Reading a Nanobody Interface on Ribosomal Protein L18

The surface in question is a mixed one. A helix offers a greasy face, strand residues beside it add aromatic and aliphatic side chains, and basic residues and a proline-containing loop lie close by. It belongs to ribosomal protein L18 from land plants, a component of the large ribosomal subunit; the chain used here may be only one domain. The binder is a nanobody, a single antibody domain that makes contact mainly through three loops, CDR1 to CDR3. Both chains are numbered sequentially from their first residue.

Target sequence: MLRRSAEFAPVCFHSNHSPMTRVTKYLKPYVLKMFFSNKYVSAQVVHSPTSTTVIAASSQEKLLRGELPNTADVAAAAKIGQILAERLKLKEIPAVAFELERGERYHGKRKALVDSLRESGVKLI
Starting binder: QVQLQESGGGLVQAGGSLRLSCAASGTISELLIMGWYRQAPGKEREFVAAIYTNGVAFYADSVKGRFTISRDNAKNTVYLQMNSLKPEDTAVYYCAVLASEEDEDEYYEYWGQGTQVTVSS

Predicted complex (target, then binder):
């Protein structure tokens, strides 16, 4: 049977989620976490079922610091997305999930990193 | 639309084996993740096993070493080989997939109707 998740899913403040909501993390087990500071951009992919980091990339890395004129701007975020995509492909991880946290917006560095990841062939779910 | 059909459930004695199958059909572009879940009477649905397109598999601790998940991408089918079955494995087993339809960029969860597995002591 089909699960309808599109038009009828999104806006619910109630805790009457279907039983399948609690198992969704096993259908979307790789979760992108992004970190932006005044000096650096970093991201990691966490395997949620085991709470382990499987891939990471940061503009703090020595080779990237030497290649990036600014380690904290939108261009650096795009570069981190490219590097993360390459590392994900080596581990044969084709897709990652991410959700905006409270107060986060899909623009700026976050958008640049995610768009770069998508353009490099990683599916966002 | 993507549709899932489970098969292979039934009654088996403790220590026995069963093989579950789940075939996906419809307007499928990609079956990214396929998996098995189960729900025993009076309990919450719980994860059993999942397998990604690249063949990487994950198992719940309670079934590790006894169950093996596999997929046949040519047939859009996922399997669960269940060995050394115990009465506590008794549950309705659900197939679930994360898939995209033709001409769609988005992925959706699709669930089967379930197949009963009963393990007698």
């Amino acid at each position: 049977m089909l699960r309808r998740s599109a038009e009828f899913a999104p806006v619910c403040f109630h805790s009457n989620h279907s039983p399948m909501t609690r198992v969704t993390k096993y259908l979307k087990p790789y979760v992108l976490k992004m970190f932006f500071s005044n000096k650096y951009v970093s991201a990691q992919v966490v395997h949620s079922p085991t709470s382990t980091t499987v891939i990471a990339a940061s503009s703090q890395e020595k080779l990237l610091r030497g290649e990036l004129p600014n380690t904290a701007d939108v261009a650096a975020a795009a570069k981190i997305g490219q590097i993360l995509a390459e590392r994900l492909k080596l581990k044969e991880i084709p897709a990652v999930a991410f959700e905006l946290e409270r107060g986060e917006r899909y623009h700026g560095k976050r958008k640049a990193l995610v768009d770069s990841l998508r353009e490099s062939g990683v599916k966002l779910i | 639309q993507v549709q899932l059909q489970e098969s292979g459930g039934g009654l088996v004695q403790a220590g026995g084996s069963l093989r579950l199958s789940c075939a996906a059909s419809g307007t499928i572009s990609e079956l990214l993740i396929m998996g098995w879940y189960r729900q025993a009477p009076g309990k919450e649905r719980e994860f059993v096993a999942a397998i990604y397109t690249n063949g990487v598999a994950f198992y719940a601790d309670s079934v590790k070493g006894r169950f093996t998940i596999s997929r046949d991408n040519a047939k859009n089918t996922v399997y669960l080989q269940m060995n050394s079955l115990k009465p506590e494995d008794t549950a309705v087993y659900y197939c679930a997939v994360l898939a995209s339809e033709e001409d769609e960029d988005e992925y959706y969860e699709y669930w089967g109707q379930g197949t009963q597995v009963t393990v007698s002591s």

In the starting model, the binder's Tyr37 and Trp111 cover the target helix around Val23, while its Leu32, Leu98 and Tyr107 rest against the target's Ile125. The binder's Glu30 forms a salt bridge with the target's Lys123, and its Tyr52 sits over the target's Pro29 and Tyr30. Every structure and every outcome below is computed, and no experiment has confirmed any of them. Each round changes the best design so far, called the reference.

1. The first round combines L32D in CDR1, V56L in CDR2 and L98D in CDR3. Leu32 lies against the target's Lys123 and Ile125, Leu98 against Lys28 and Ile125, and Val56 has no lasting contact. Relative to the reference, the three changes together are predicted to make a poorer binder of the target, so the starting design remains the reference. The model places the new side chains too uncertainly for their contacts to be read. Acidic groups probably suit greasy Ile125 less well than leucine does, but the round cannot divide the loss among its changes.

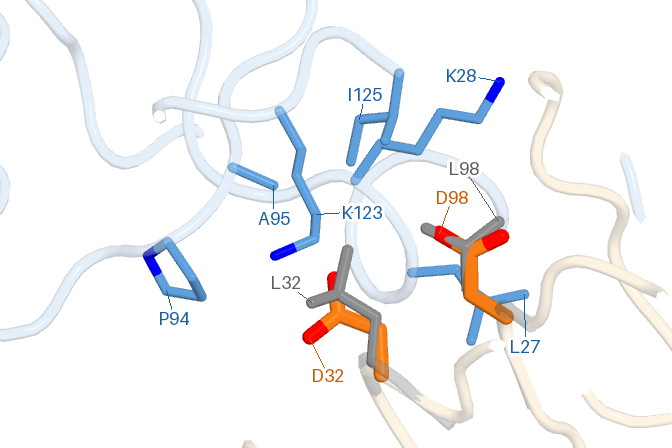
L32D and L98D, with the old side chains in gray, the new ones in orange and the target's Leu27, Lys28, Pro94, Ala95, Lys123 and Ile125 in blue. Each close-up shows one of several predicted models, with close polar atoms joined by dashes; a bond that most other predictions lack is treated as absent in the text.

2. The next change is Y110P, near the end of CDR3, where Tyr110 holds no steady contact with the target. In the modelled ranking, Y110P underperforms the reference, which stays as it was. The position of Pro110 is not reliable enough to interpret. Proline stiffens a chain, so the loop's shape may suffer, but the contacts cannot show this.

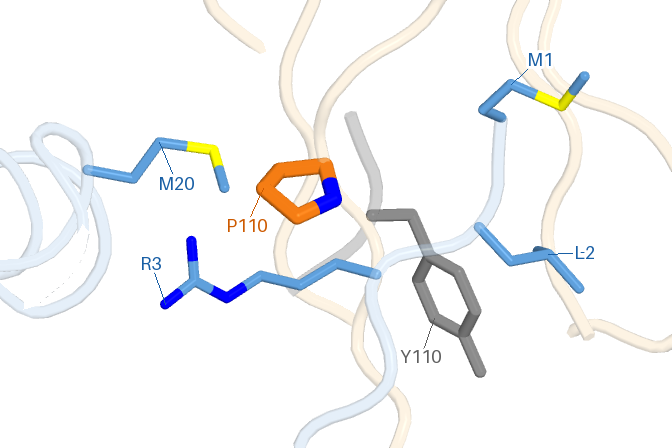
Y110P, shown with the target's Met1, Leu2, Arg3 and Met20.

3. This round joins Y52F and F58W in CDR2 with A96T in CDR3. Tyr52 touches the target's Pro29 and Tyr30, Phe58 touches His47, and Ala96 touches Leu27. The combined change is predicted to be neutral for binding, and the reference is kept. No new contact is modelled with confidence, so the contacts do not explain the result; gains and losses could also be cancelling out.

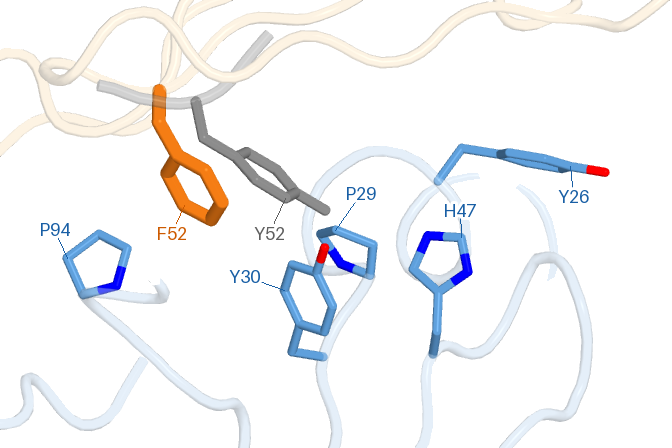
Y52F, shown with the target's Tyr26, Pro29, Tyr30, His47 and Pro94.

4. Here I33V in CDR1 is combined with V56E and F58W in CDR2. Ile33 rests on the target's Leu27, Val56 has no steady partner, and Phe58 covers His47. Relative to the reference, the set is predicted to make a better binder of the target, and all three changes are carried forward. Val33 keeps its contact with Leu27, and Glu56 only grazes Tyr30. Trp58 reaches Pro29 and Pro49, and its side chain hydrogen-bonds to the backbone of Tyr26. The binder also shifts: Tyr52 now meets Ile93 and hydrogen-bonds to the backbone of Ala95, while Glu44 loses its salt bridge with Arg22. Tryptophan's larger, partly polar ring may contribute, though this round does not isolate it.

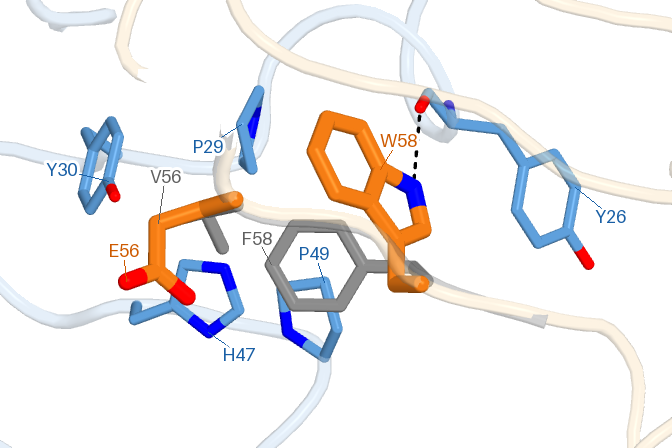
V56E and F58W, shown with the target's Tyr26, Pro29, Tyr30, His47 and Pro49.

5. D105E lengthens an acidic side chain in CDR3. Asp105 makes only slight contact with the target's Arg4. In the modelled ranking, D105E matches the reference, which is retained. Glu105 comes equally lightly near Lys123. The charge is unchanged and both contacts are weak, which probably explains the small effect.

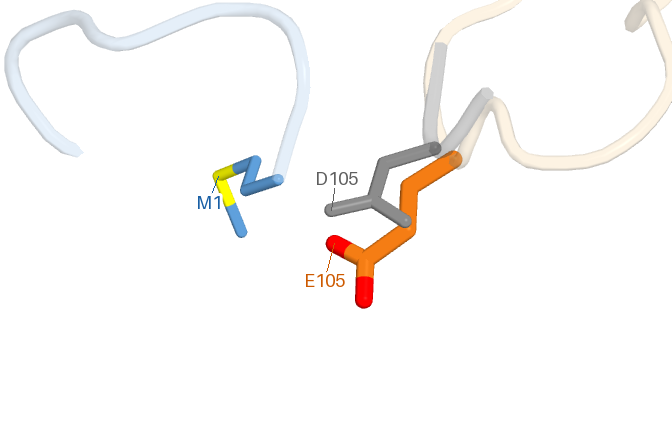
D105E, shown with the target's Met1.

6. Y108L replaces an aromatic residue in CDR3 that lies against the target's His17. The change is predicted to be neutral for binding, so the reference stands. Leu108 has no steady contact, and the binder settles slightly differently. The contact with His17 seems to add little.

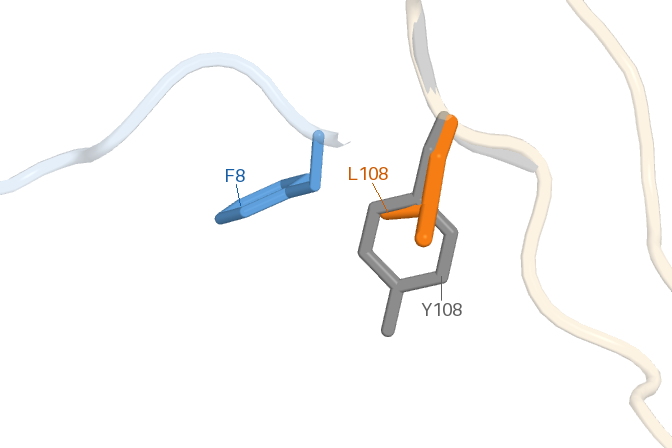
Y108L, shown with the target's Phe8.

7. Y108N puts a small polar side chain at the same place, again giving up the tyrosine that touches His17. Relative to the reference, Y108N is predicted to make an equivalent binder of the target, and the reference is unchanged. Asn108 finds no steady contact either. Elsewhere, Glu44 regains its salt bridge with Arg22, Asn54 hydrogen-bonds to the backbone of Glu92, and Glu56 hydrogen-bonds to Tyr30, yet these extra contacts bring no predicted gain.

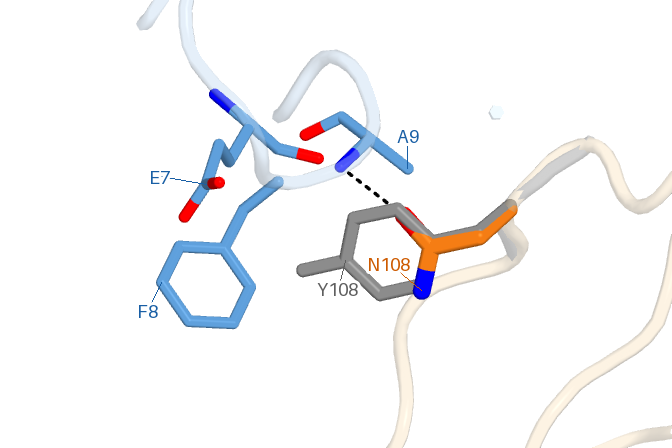
Y108N, shown with the target's Glu7, Phe8 and Ala9.

8. Three changes arrive together: Y52E in CDR2, with D105Q and E106L in CDR3. Tyr52 spans the target's Pro29, Tyr30, Ile93 and Pro94 and hydrogen-bonds to the backbone of Ala95; Asp105 skims Arg4; Glu106 has no steady contact. In the modelled ranking, the set underperforms the reference, which is kept. Glu52 hydrogen-bonds to Tyr30 and His47 but no longer reaches Ile93, Pro94 or Ala95. Gln105 and Leu106 make only light contacts, with Lys123 and Leu124. Losing the aromatic ring over this partly greasy patch is a likely cost, though the other two changes may share it.

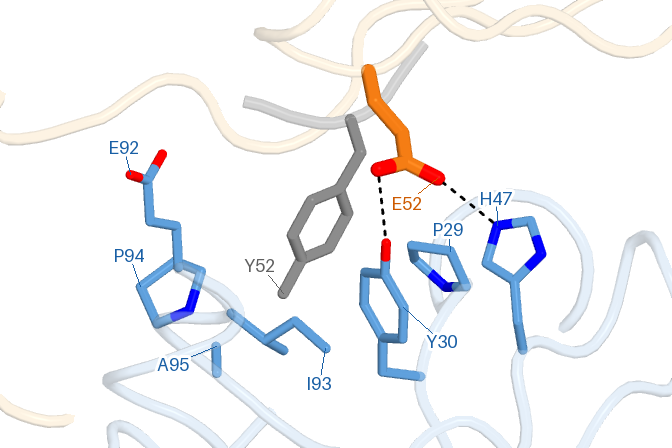
Y52E, shown with the target's Pro29, Tyr30, His47, Glu92, Ile93, Pro94 and Ala95.

9. This round pairs E30R in CDR1 with Y107W and E109S in CDR3. Glu30 holds a salt bridge with the target's Lys123, Tyr107 hydrogen-bonds to that lysine and lies against it and Ile125, and Glu109 hydrogen-bonds to the backbone of Thr24. The combination is predicted to hurt binding, and the reference does not change. Arg30 barely meets Pro94, Trp107 keeps the packing but not the hydrogen bond, and Ser109 only brushes Thr24 and Leu27. Arginine cannot pair with a lysine of like charge, which may be part of the loss; the three effects remain unseparated.

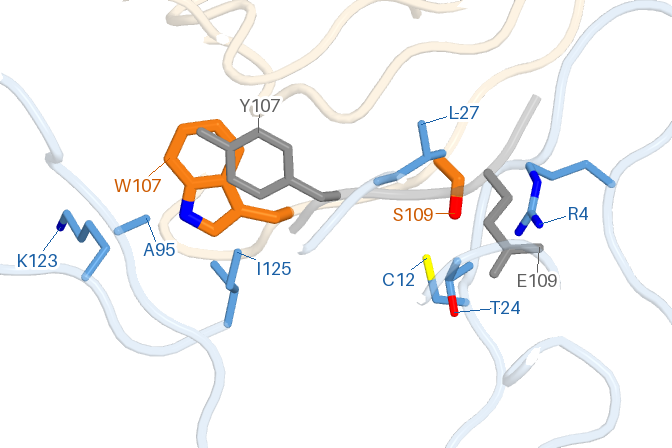
Y107W and E109S, shown with the target's Arg4, Cys12, Thr24, Leu27, Ala95, Lys123 and Ile125.

10. L98N is a single change in CDR3, where Leu98 rests on the target's Leu27 and Lys28. Relative to the reference, L98N is predicted to make a better binder of the target, and it is carried forward. Asn98 still touches Leu27, and its side chain now hydrogen-bonds to that residue's backbone. An uncharged polar group that can form this bond is a plausible reason for the gain.

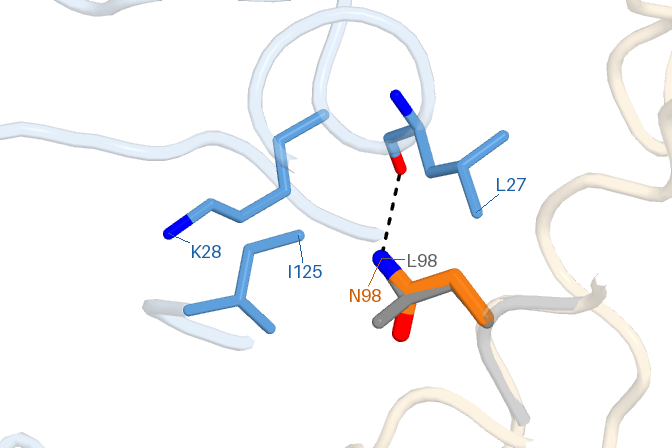
L98N, shown with the target's Leu27, Lys28 and Ile125.

11. Y107V trims the CDR3 tyrosine that lies against the target's Lys123 and Ile125. In the modelled ranking, Y107V underperforms the reference by a wide margin, and the reference is kept. Val107 still touches both residues, so the list of contacts alone does not account for the drop. Valine is smaller and has no ring, and probably covers them less well. Trp58 also loses its hydrogen bond to the backbone of Tyr26.

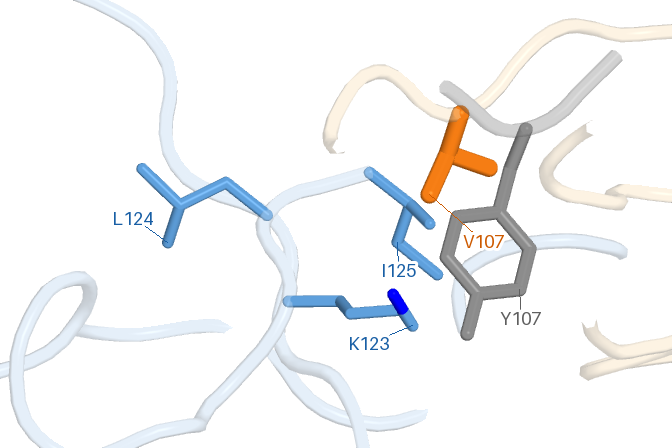
Y107V, shown with the target's Lys123, Leu124 and Ile125.

12. W58F restores the starting residue at this CDR2 position. Trp58 hydrogen-bonds to the backbone of the target's Tyr26 and covers Pro29, His47 and Pro49. The change is predicted to hurt binding badly, so tryptophan stays in the reference. Phe58 keeps His47 and Pro49 and adds Thr50, but loses Pro29 and the hydrogen bond. Phenylalanine has no polar group in its side chain with which to replace that bond, a likely reason for the loss.

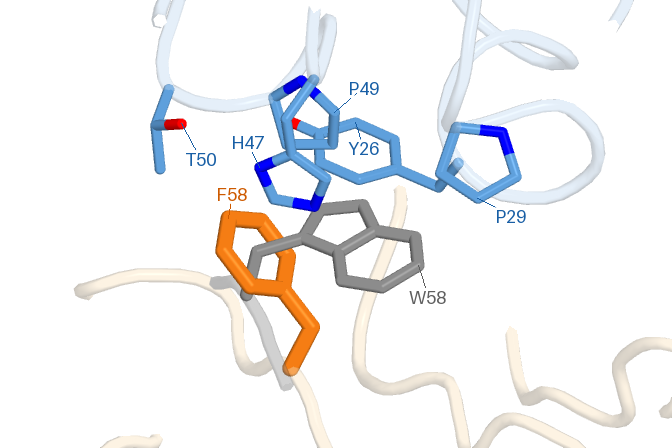
W58F, shown with the target's Tyr26, Pro29, His47, Pro49 and Thr50.

13. V97A shortens a CDR3 side chain that only grazes the target's Leu27. Relative to the reference, V97A is predicted to make an equivalent binder of the target, and the reference stays. Ala97 makes the same faint contact. Glu109 loses its contacts with Thr24 while Trp58 gains one with Tyr26, and the two shifts may offset each other.

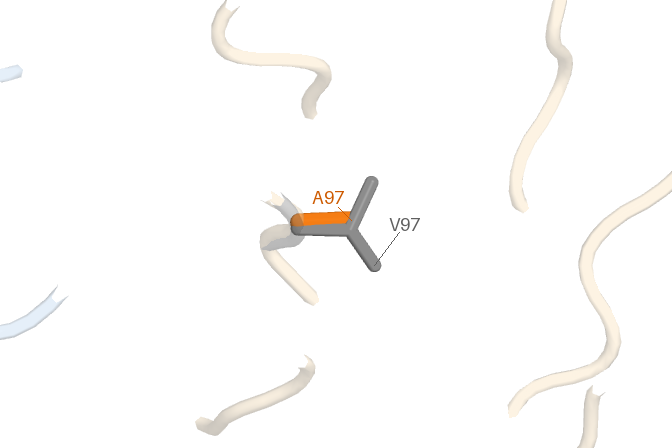
V97A, with no target residue close enough to be drawn.

14. Y107L tests a larger aliphatic side chain where Tyr107 covers the target's Lys123 and Ile125. In the modelled ranking, Y107L underperforms the reference, though less severely than valine did, and the reference is kept. Leu107 touches the same two residues. Leucine has more bulk than valine but still lacks tyrosine's ring and hydroxyl, which fits both results.

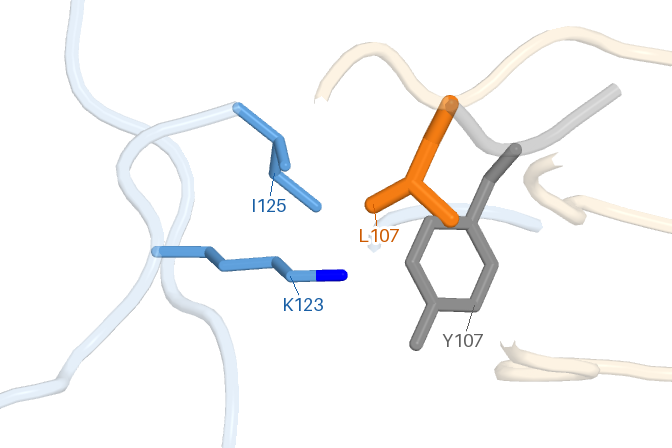
Y107L, shown with the target's Lys123 and Ile125.

15. E109F exchanges an acid for an aromatic ring late in CDR3. Glu109 hydrogen-bonds to the target's Thr24 and rests on Thr24 and Leu27. The change is predicted to help binding, and it joins the reference. Phe109 covers Met20, Thr24, Leu27 and Lys28, and its backbone hydrogen-bonds to the backbone of Arg4. A large greasy ring probably suits Met20 and Leu27 better than a charged group does.

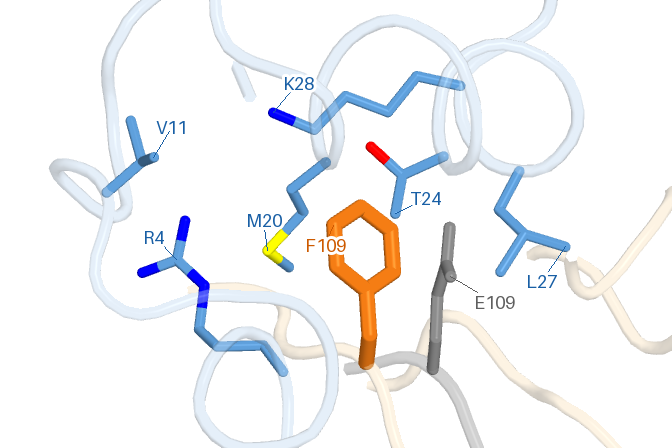
E109F, shown with the target's Arg4, Val11, Met20, Thr24, Leu27 and Lys28.

The best design overall is therefore the one carrying I33V, V56E, F58W, L98N and E109F. It is predicted to be a far better binder than the starting design, and its modelled interface is held with moderate confidence.

Final binder: QVQLQESGGGLVQAGGSLRLSCAASGTISELLVMGWYRQAPGKEREFVAAIYTNGEAWYADSVKGRFTISRDNAKNTVYLQMNSLKPEDTAVYYCAVNASEEDEDEYYFYWGQGTQVTVSS

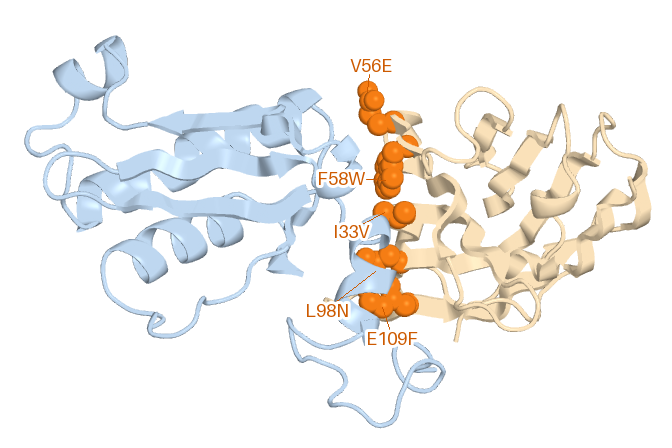
The whole final complex, with the target in pale blue, the binder in pale orange and the side chains that differ from the start as orange spheres.

What does this target want from a binder? The predictions favor tryptophan at position 58, where it can cover Pro29, His47 and Pro49 and hydrogen-bond to the backbone of Tyr26. They favor tyrosine at 107, against Lys123 and Ile125; valine and leucine both fall short, and tryptophan was tried only alongside other changes. Position 98 does well with a side chain that is polar but uncharged and can bond to the backbone of Leu27; aspartate there appeared only in a losing combination. Position 109 favors a large greasy ring over the helix. Tyrosine at 52 looks worth keeping, since glutamate there came with a loss, though in company, while phenylalanine was part of a neutral set. Positions 97, 105 and 108 tolerate the single changes tried and offer little leverage. The things to avoid are shrinking the aromatic residues at 58 and 107 and, more tentatively, placing acids against Ile125, a positive charge at 30 near Lys123, or proline at 110.